# Side-chain recognition between a minibinder and an XRE family regulator

The target is an XRE family transcriptional regulator from Eubacteriales.

Target sequence: MKKAKSTGELTNAIIQTTDIKGYISDNDKEFIHKPFHTILMDIIVEKDLDNKDVIEKSSLNRVYFYHLLSGKRKPSRNKVIQLAFGLGLDLDETQQLLKISRMKELYSKLKRDAIIIYAISNKMSLVEAEILLEEEDAEIICT

Starting binder: IDDDDDDDDENDEDLAEDLIVLIRGVKEYPGNEKKTEKFKRMIRDFVEDVDDEEIMAAFEEFLREEED

Modelled complex:
């Protein structure tokens, strides 16, 4: 349903425009308008997920999870990564969630991030990913 | 600065407020009956997890109003 332009196409159009106000008006639909908690709710509803299952698989505190869902709290990068496991996101979905949360994407040239990319891409659990991180002397996710 | 990793110190007293926000969101989740029912299921999971008499009563009253 979405006719989204690539970020490369948007960037090129921004660089080329001589009328930034006109660009903004014409491209309002391309901008991110939803807060994190709304995006989180949409994912849970769209994927028909159980809250208890998401909480368990993400290793998040129950109360904190509901604060995220209501918008009372905003997650750190590690919490977004925990949610990626809890929501069962693939790599593309995880990178998009990080991006819209204004967090650094997972970057394959950073060892910790490479291990997380591997874990998500191979459908490993958060617990399994933590074991790999610990074995490679990388900072764990759940602190 | 809103980067908050401290998730284990939360007080259960705040959950009623969270429920109210989510219930309000049902009224703003328009158009698609199937998505609305999934959203209500999400809230029902929350209500059952909280196990608080006042919260349960508020949710039951909300459901009665929707069935009118």
């Amino acid at each position: 349903m979405k006719k989204a332009k690539s970020t490369g196409e948007l960037t090129n159009a921004i660089i080329q425009t001589t009328d930034i106000k006109g660009y903004i008006s014409d491209n309002d639909k391309e901008f991110i308008h939803k807060p994190f908690h709304t995006i989180l709710m949409d994912i849970i509803v769209e994927k028909d997920l159980d809250n208890k299952d998401v909480i368990e698989k993400s290793s998040l505190n129950r109360v904190y999870f509901y604060h995220l869902l209501s918008g009372k709290r905003k997650p750190s990068r590690n919490k977004v990564i925990q949610l990626a496991f809890g929501l069962g996101l693939d790599l593309d979905e995880t990178q998009q969630l990080l991006k819209i949360s204004r967090m650094k994407e997972l970057y394959s040239k950073l060892k910790r991030d490479a291990i997380i990319i591997y874990a998500i891409s191979n459908k490993m659990s958060l617990v399994e990913a933590e074991i790999l991180l610990e074995e490679e002397d990388a900072e764990i996710i759940c602190t | 600065i809103d980067d908050d990793d401290d998730d284990d110190d939360e007080n259960d007293e705040d959950l009623a407020e969270d429920l109210i926000v989510l219930i309000r969101g049902v009224k703003e989740y328009p158009g698609n009956e199937k998505k609305t029912e999934k959203f209500k299921r999400m809230i029902r999971d929350f209500v059952e997890d909280v196990d608080d008499e006042e919260i349960m009563a508020a949710f039951e009253e909300f459901l009665r109003e929707e069935e009118d």

All structures and binding outcomes described here are computational predictions, and none was measured.

## 1. Asp2Glu

Asp2Glu left predicted binding essentially unchanged. Neither acid made a lasting target contact from the binder's N-terminal loop. Elsewhere, binder Arg41 gained a salt bridge to target Asp50, without evident benefit. The starting binder remained the template, the best design so far and the basis for the next.

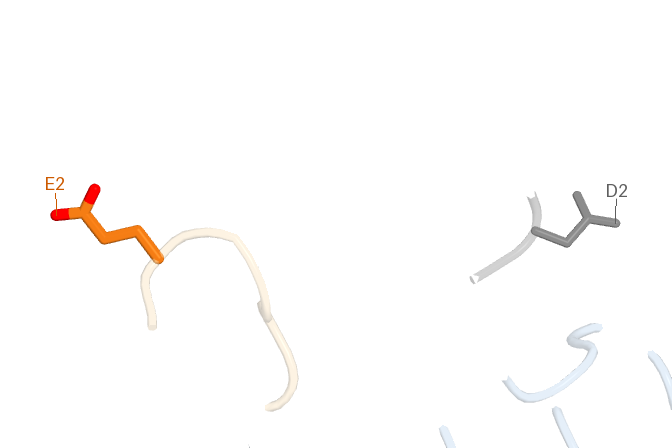
Asp2Glu is shown with the old binder overlaid on the new pose, the old side chain gray and the new one orange; target residues, blue in close-ups, are too distant to appear. In every panel, a dashed line is a polar contact in that particular model; the text follows the consensus of the predictions, so the two can differ.

## 2. Glu10Tyr/Asp18Trp/Phe39Tyr

Glu10Tyr/Asp18Trp/Phe39Tyr was predicted to diminish binding sharply. In the template, loop residue Glu10 paired with target Arg73, Asp18 in helix 1 hydrogen-bonded to target His67 and Ser70, and Phe39 in helix 2 rested on target Met41 and Val45. The variant could not be placed reliably. Lost charge, added bulk or a hydroxyl on a nonpolar patch could each have contributed.

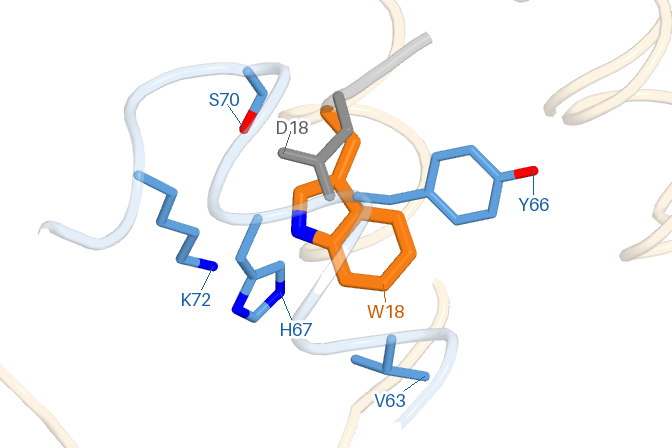
Asp18Trp is shown with target Val63, Tyr66, His67, Ser70 and Lys72.

## 3. Asp49Glu

With Asp49Glu, predicted binding was reduced. From helix 2, Asp49 had formed a salt bridge with target Arg62 and a hydrogen bond with target Tyr66. The variant's binding mode was uncertain, but because glutamate preserves the charge, the result suggested that side-chain reach mattered here.

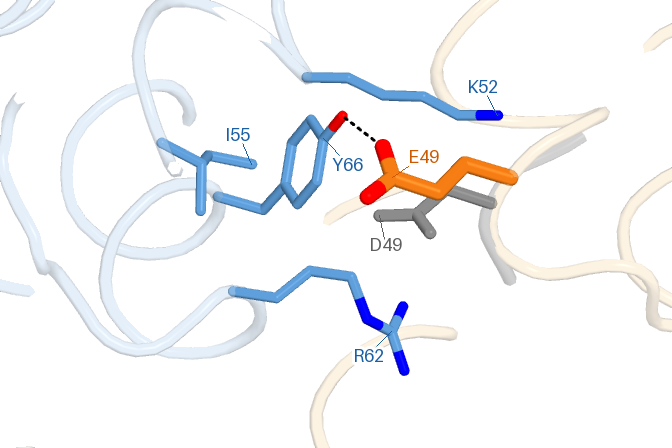
Asp49Glu is shown with target Lys52, Ile55, Arg62 and Tyr66.

## 4. Asp3Glu/Asp4Ser/Asp45Phe

The predicted effect of Asp3Glu/Asp4Ser/Asp45Phe was strongly negative. The two loop aspartates had only grazed the target, while Asp45 in helix 2 lay against target Asn51, close to the like charge of target Asp50. No dependable complex emerged. Any relief of that repulsion may have been outweighed by placing a large ring among polar residues, although the loop mutations could also have mattered.

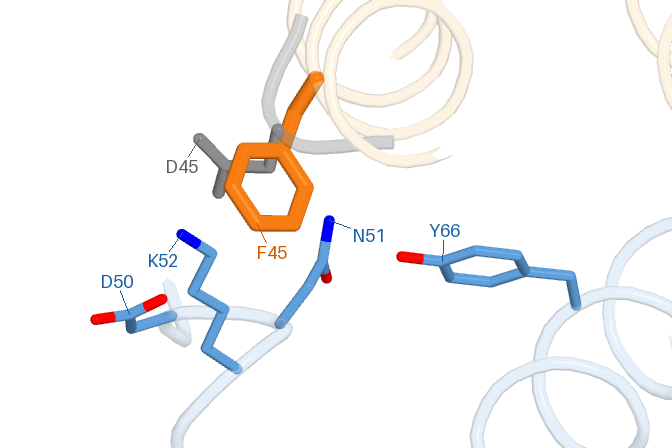
Asp45Phe is shown with target Asp50, Asn51, Lys52 and Tyr66.

## 5. Asp4Glu/Asp12Leu/Asp14Glu

Asp4Glu/Asp12Leu/Asp14Glu had a neutral predicted effect. Loop positions 4 and 12 contributed little contact before or after, and Glu14 lost the salt bridge that Asp14 had made with target Lys72. Binder Leu15 also left target Val63, while binder Glu10 gained a salt bridge to target Arg62 and Leu22 reached target Met41. These exchanges may have balanced out, and the template was retained.

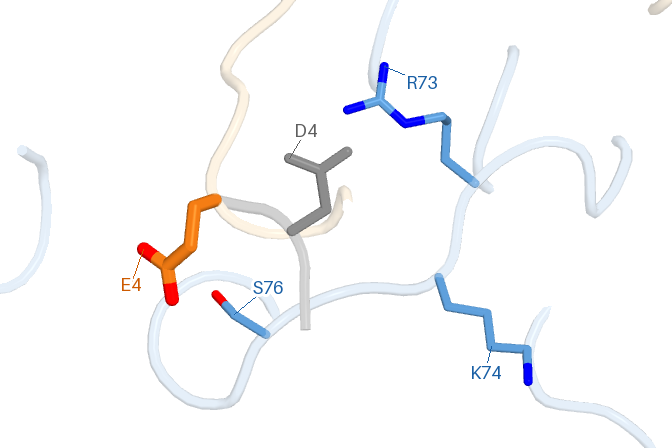
Asp4Glu is shown with target Arg73, Lys74 and Ser76.

## 6. Asp6Asn/Glu10Ser/Phe46Leu

For Asp6Asn/Glu10Ser/Phe46Leu, predicted binding fell steeply. Asp6 had been peripheral, but Glu10 had engaged target Val63, His67 and Arg73, and Phe46 in helix 2 had leaned on target Tyr66. The new arrangement was unresolved. Serine cannot form a salt bridge and leucine lacks an aromatic face, so either loss was a plausible cause.

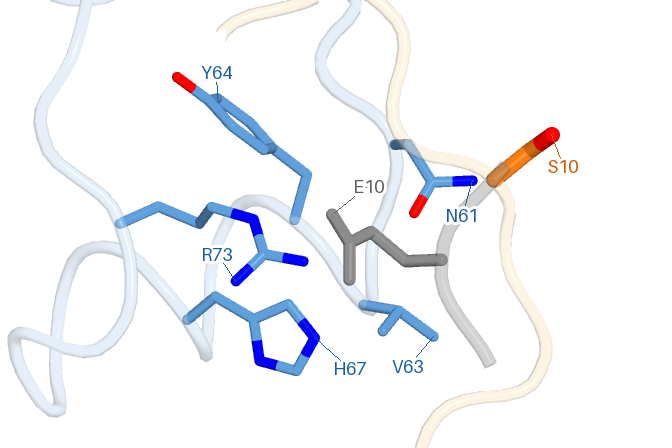
Glu10Ser is shown with target Val63, Tyr64, His67 and Arg73.

## 7. Asp3Asn/Leu22Met/Lys38His

Asp3Asn/Leu22Met/Lys38His was predicted to diminish binding. Asp3 had merely brushed target Ser76, whereas Leu22 in helix 1 met target Leu69 and Lys38 in helix 2 lay along target Val45 and Asp48. With no trustworthy model of the variant, the cause stayed open, though a shorter, mostly neutral histidine would be expected to complement that acid less well.

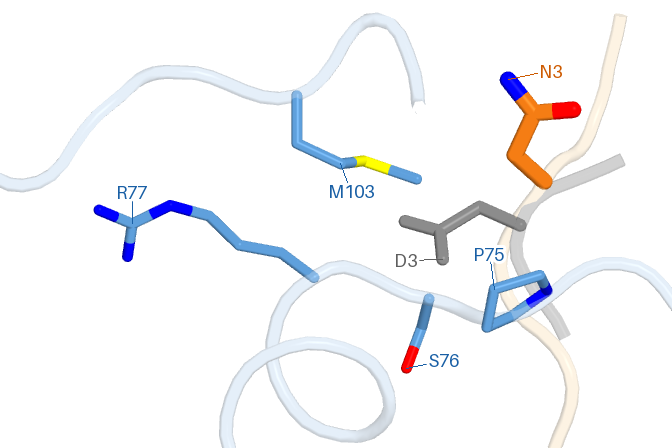
Asp3Asn is shown with target Pro75, Ser76, Arg77 and Met103.

## 8. Asp18His/Tyr29His/Phe46Ile

Asp18His/Tyr29His/Phe46Ile greatly reduced predicted binding. It replaced the binder's hydrogen-bond partner for target His67 and Ser70, the loop tyrosine bonded to target Asp42, and the ring against target Tyr66. The model gave no firm placement, and the three effects could not be separated.

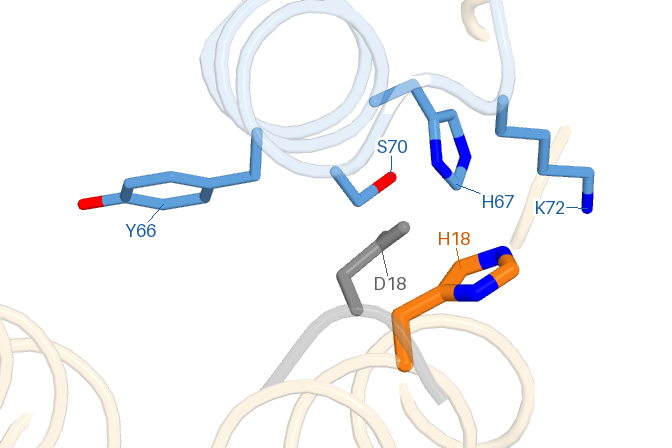
Asp18His is shown with target Tyr66, His67, Ser70 and Lys72.

## 9. Phe39Ser/Asp45Ser/Asp49Ser

Phe39Ser/Asp45Ser/Asp49Ser had a negative predicted effect. These helix 2 positions had faced target Met41 and Val45, Asn51, and Arg62 and Tyr66, respectively. The variant's contacts could not be established, but small, neutral serines would offer neither the nonpolar surface of Phe39 nor the charge of Asp49.

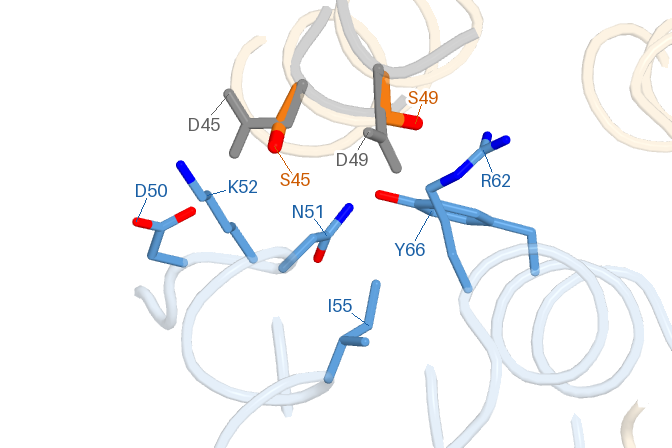
Asp49Ser and Asp45Ser are shown with target Asp50, Asn51, Lys52, Arg62 and Tyr66.

## 10. Asp12Tyr/Lys35Glu/Phe46Ile

Asp12Tyr/Lys35Glu/Phe46Ile lowered predicted binding. Asp12 had scarcely reached target Val63, but Lys35 in helix 2 had lain on target Val45 and formed a salt bridge with Glu46. Although the resulting pose was doubtful, the charge reversal could have turned attraction into repulsion. The ring facing target Tyr66 was also removed again.

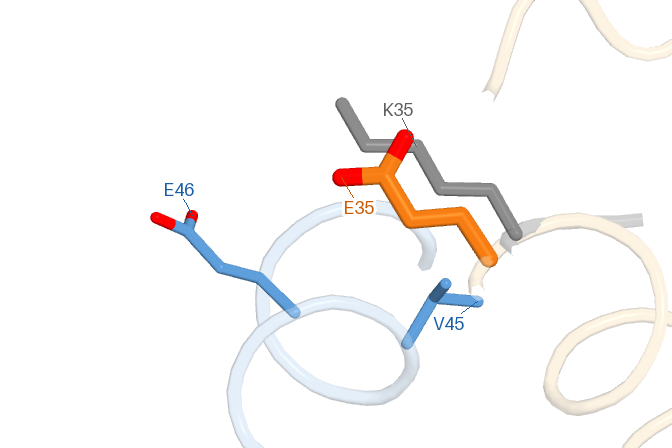
Lys35Glu is shown with target Val45 and Glu46.

## 11. Lys38Arg

With Lys38Arg, predicted binding was improved. Arginine kept the lysine's contacts with target Val45 and Asp48 and added hydrogen bonds to the backbone of target Val45 and Glu46. Its guanidinium group can donate in several directions, which probably suited the carbonyls at the end of this target helix. This design became the template.

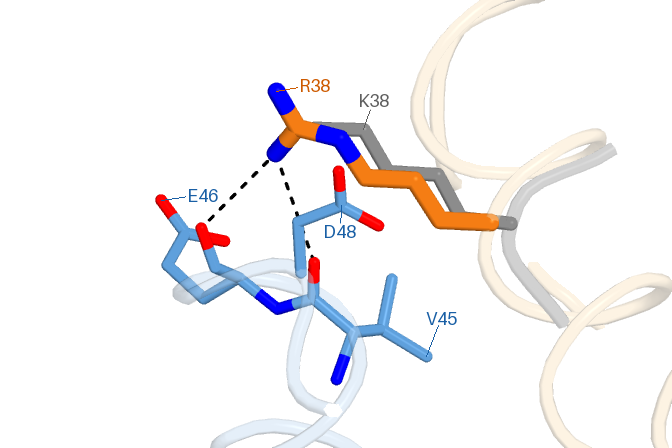
Lys38Arg is shown with target Val45, Glu46 and Asp48.

## 12. Asp2Glu/Asp3Glu/Asp6Ala

Asp2Glu/Asp3Glu/Asp6Ala made no appreciable difference to predicted binding. None of these loop positions held a persistent contact in the template, and afterwards Ala6 only skimmed target Tyr64 and Arg73. Their loose association probably explained the tolerance, and the mutations were not kept.

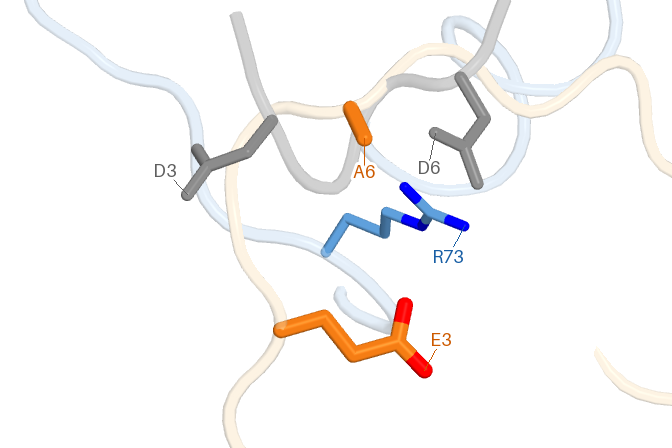
Asp3Glu and Asp6Ala are shown with target Arg73, with the old binder overlaid on the new pose.

## 13. Asp12Asn/Leu22Lys/Lys35Gln

Asp12Asn/Leu22Lys/Lys35Gln was predicted to diminish binding severely. Asp12 had no regular partner, but the other mutations put a charge at the position facing target Leu69 and removed the one paired with target Glu46. No convincing pose was obtained, and either mismatch could have been costly.

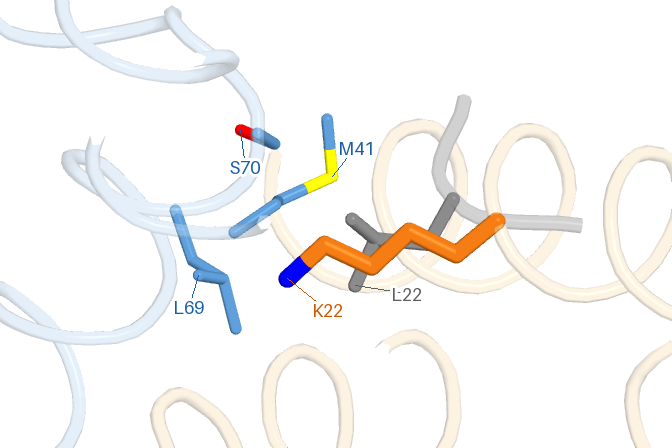
Leu22Lys is shown with target Met41, Leu69 and Ser70, with the variant overlaid on the earlier design's pose.

## 14. Asp18Gln

Asp18Gln alone had a strongly negative predicted effect. The aspartate had hydrogen-bonded to target His67 and Ser70, and its replacement left the binder's position uncertain. Glutamine is longer and uncharged, so this template appeared to depend on a compact carboxylate here.

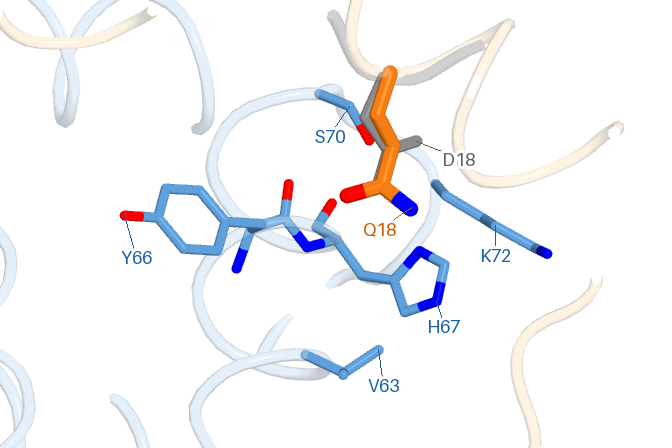
Asp18Gln is shown with target Val63, Tyr66, His67, Ser70 and Lys72.

## 15. Asp14Tyr/Met42Leu/Asp49Met

With Asp14Tyr/Met42Leu/Asp49Met, predicted binding was much reduced. Asp14 had been marginal in this template, Met42 in helix 2 had contacted target Met41, Ile44 and Leu69, and Asp49 had hydrogen-bonded to target Arg62 and Tyr66. The complex was poorly defined. Losing the Asp49 carboxylate was a plausible cause, consistent with earlier results, but was not isolated.

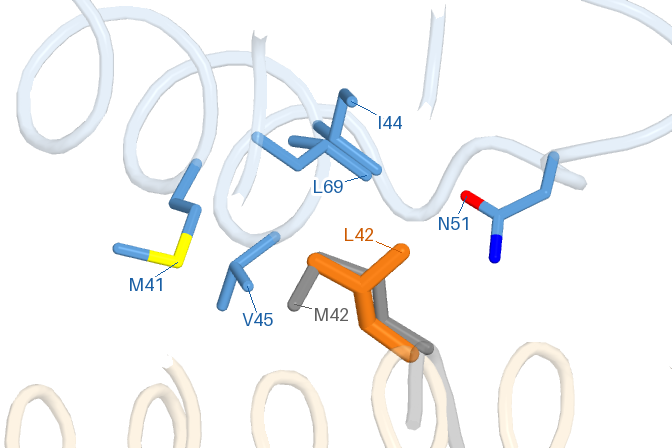
Met42Leu is shown with target Met41, Ile44, Val45, Asn51 and Leu69.

## 16. Ala16Leu/Arg41Lys/Met42Val

Ala16Leu/Arg41Lys/Met42Val was predicted to boost binding substantially. Position 16 in helix 1 stayed clear of the target. In helix 2, Lys41 kept the salt bridges to target Asp48 and Asp50 but lost the arginine's hydrogen bonds to the target backbone. Val42 retained contact with target Met41 and a backbone hydrogen bond to Asn51, while giving up Ile44 and Leu69.

Elsewhere, binder Arg38 gained a salt bridge to target Asp48, and binder Asp49 parted from target Lys52. These contacts did not readily explain so large a gain, and no single mutation could be credited. All three were carried into the new template.

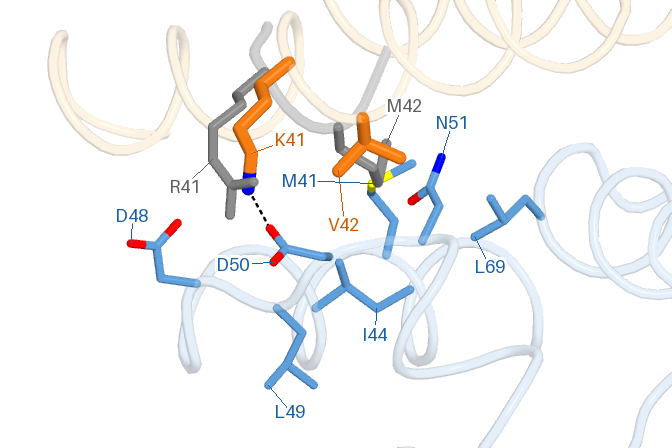
Met42Val and Arg41Lys are shown with target Met41, Ile44, Asp48, Asp50, Asn51 and Leu69.

## 17. Asp5Ser/Asp7Tyr/Asp18Gln

After Asp5Ser/Asp7Tyr/Asp18Gln, predicted binding was about the same. Loop positions 5 and 7 made at most glancing contacts before and after. Gln18 still touched target Ser70 but lost the hydrogen bonds to it and His67. The pose shifted, and binder Asp2 now contacted target Pro75 and hydrogen-bonded to Tyr64 and the Ser76 backbone. These contacts, or the mutations from design 16, may have cushioned a substitution that was costly in design 14. The template was retained.

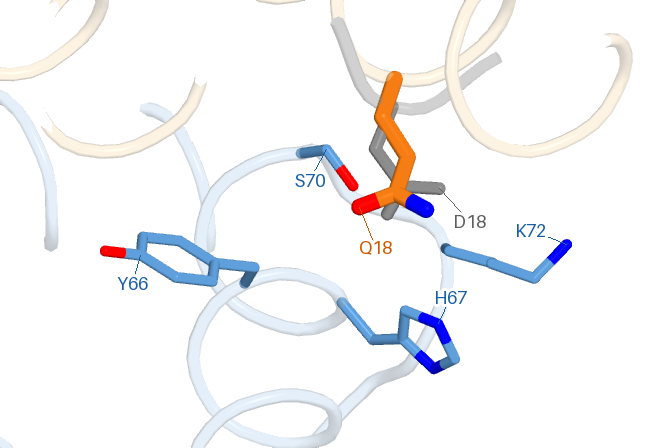
Asp18Gln is shown with target Tyr66, His67, Ser70 and Lys72.

## The resulting binder

Design 16 was the best overall, carrying Ala16Leu/Lys38Arg/Arg41Lys/Met42Val. Its predicted binding was much improved over the start, and its interface was modelled with confidence.

Final sequence: IDDDDDDDDENDEDLLEDLIVLIRGVKEYPGNEKKTERFKKVIRDFVEDVDDEEIMAAFEEFLREEED

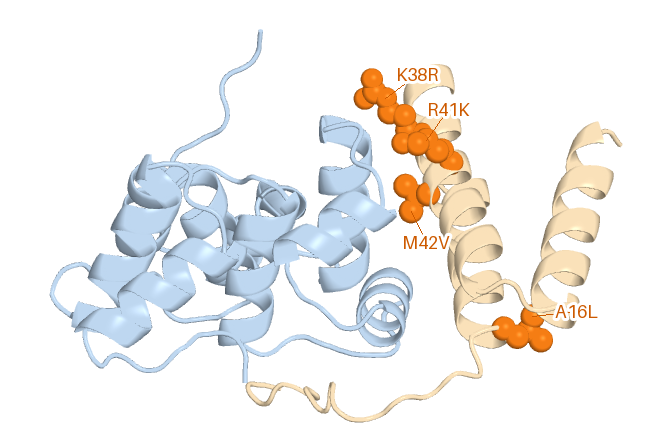
The final complex is shown with the target pale blue, the binder pale orange and the side chains that differ from the start as orange spheres.

## What the target asks of a binder

The predictions favored positive charge along binder helix 2, with Lys35, Arg38 and Lys41 facing target Glu46, Asp48 and Asp50. Arginine at 38 was the only benefit isolated by a single mutation. Nonpolar contacts accompanied these charges: binder Phe39 and Val42 met the target's Met41/Val45 patch, Leu22 met target Leu69, and Phe46 and Val50 met target Tyr66. Evidence for these preferences came from the modelled contacts and from combined mutations.

Elsewhere the predictions favored acids: binder Asp49 against target Arg62 and Tyr66, Glu10 against target Arg73, and Asp18 against target His67 and Ser70, although the need for Asp18 depended on context. Several N-terminal loop positions tolerated substitution. The models argued against lengthening Asp49 and, less directly, against removing the charge at binder position 10 or 35, losing the ring at 46, or putting polar side chains at 22 and 39.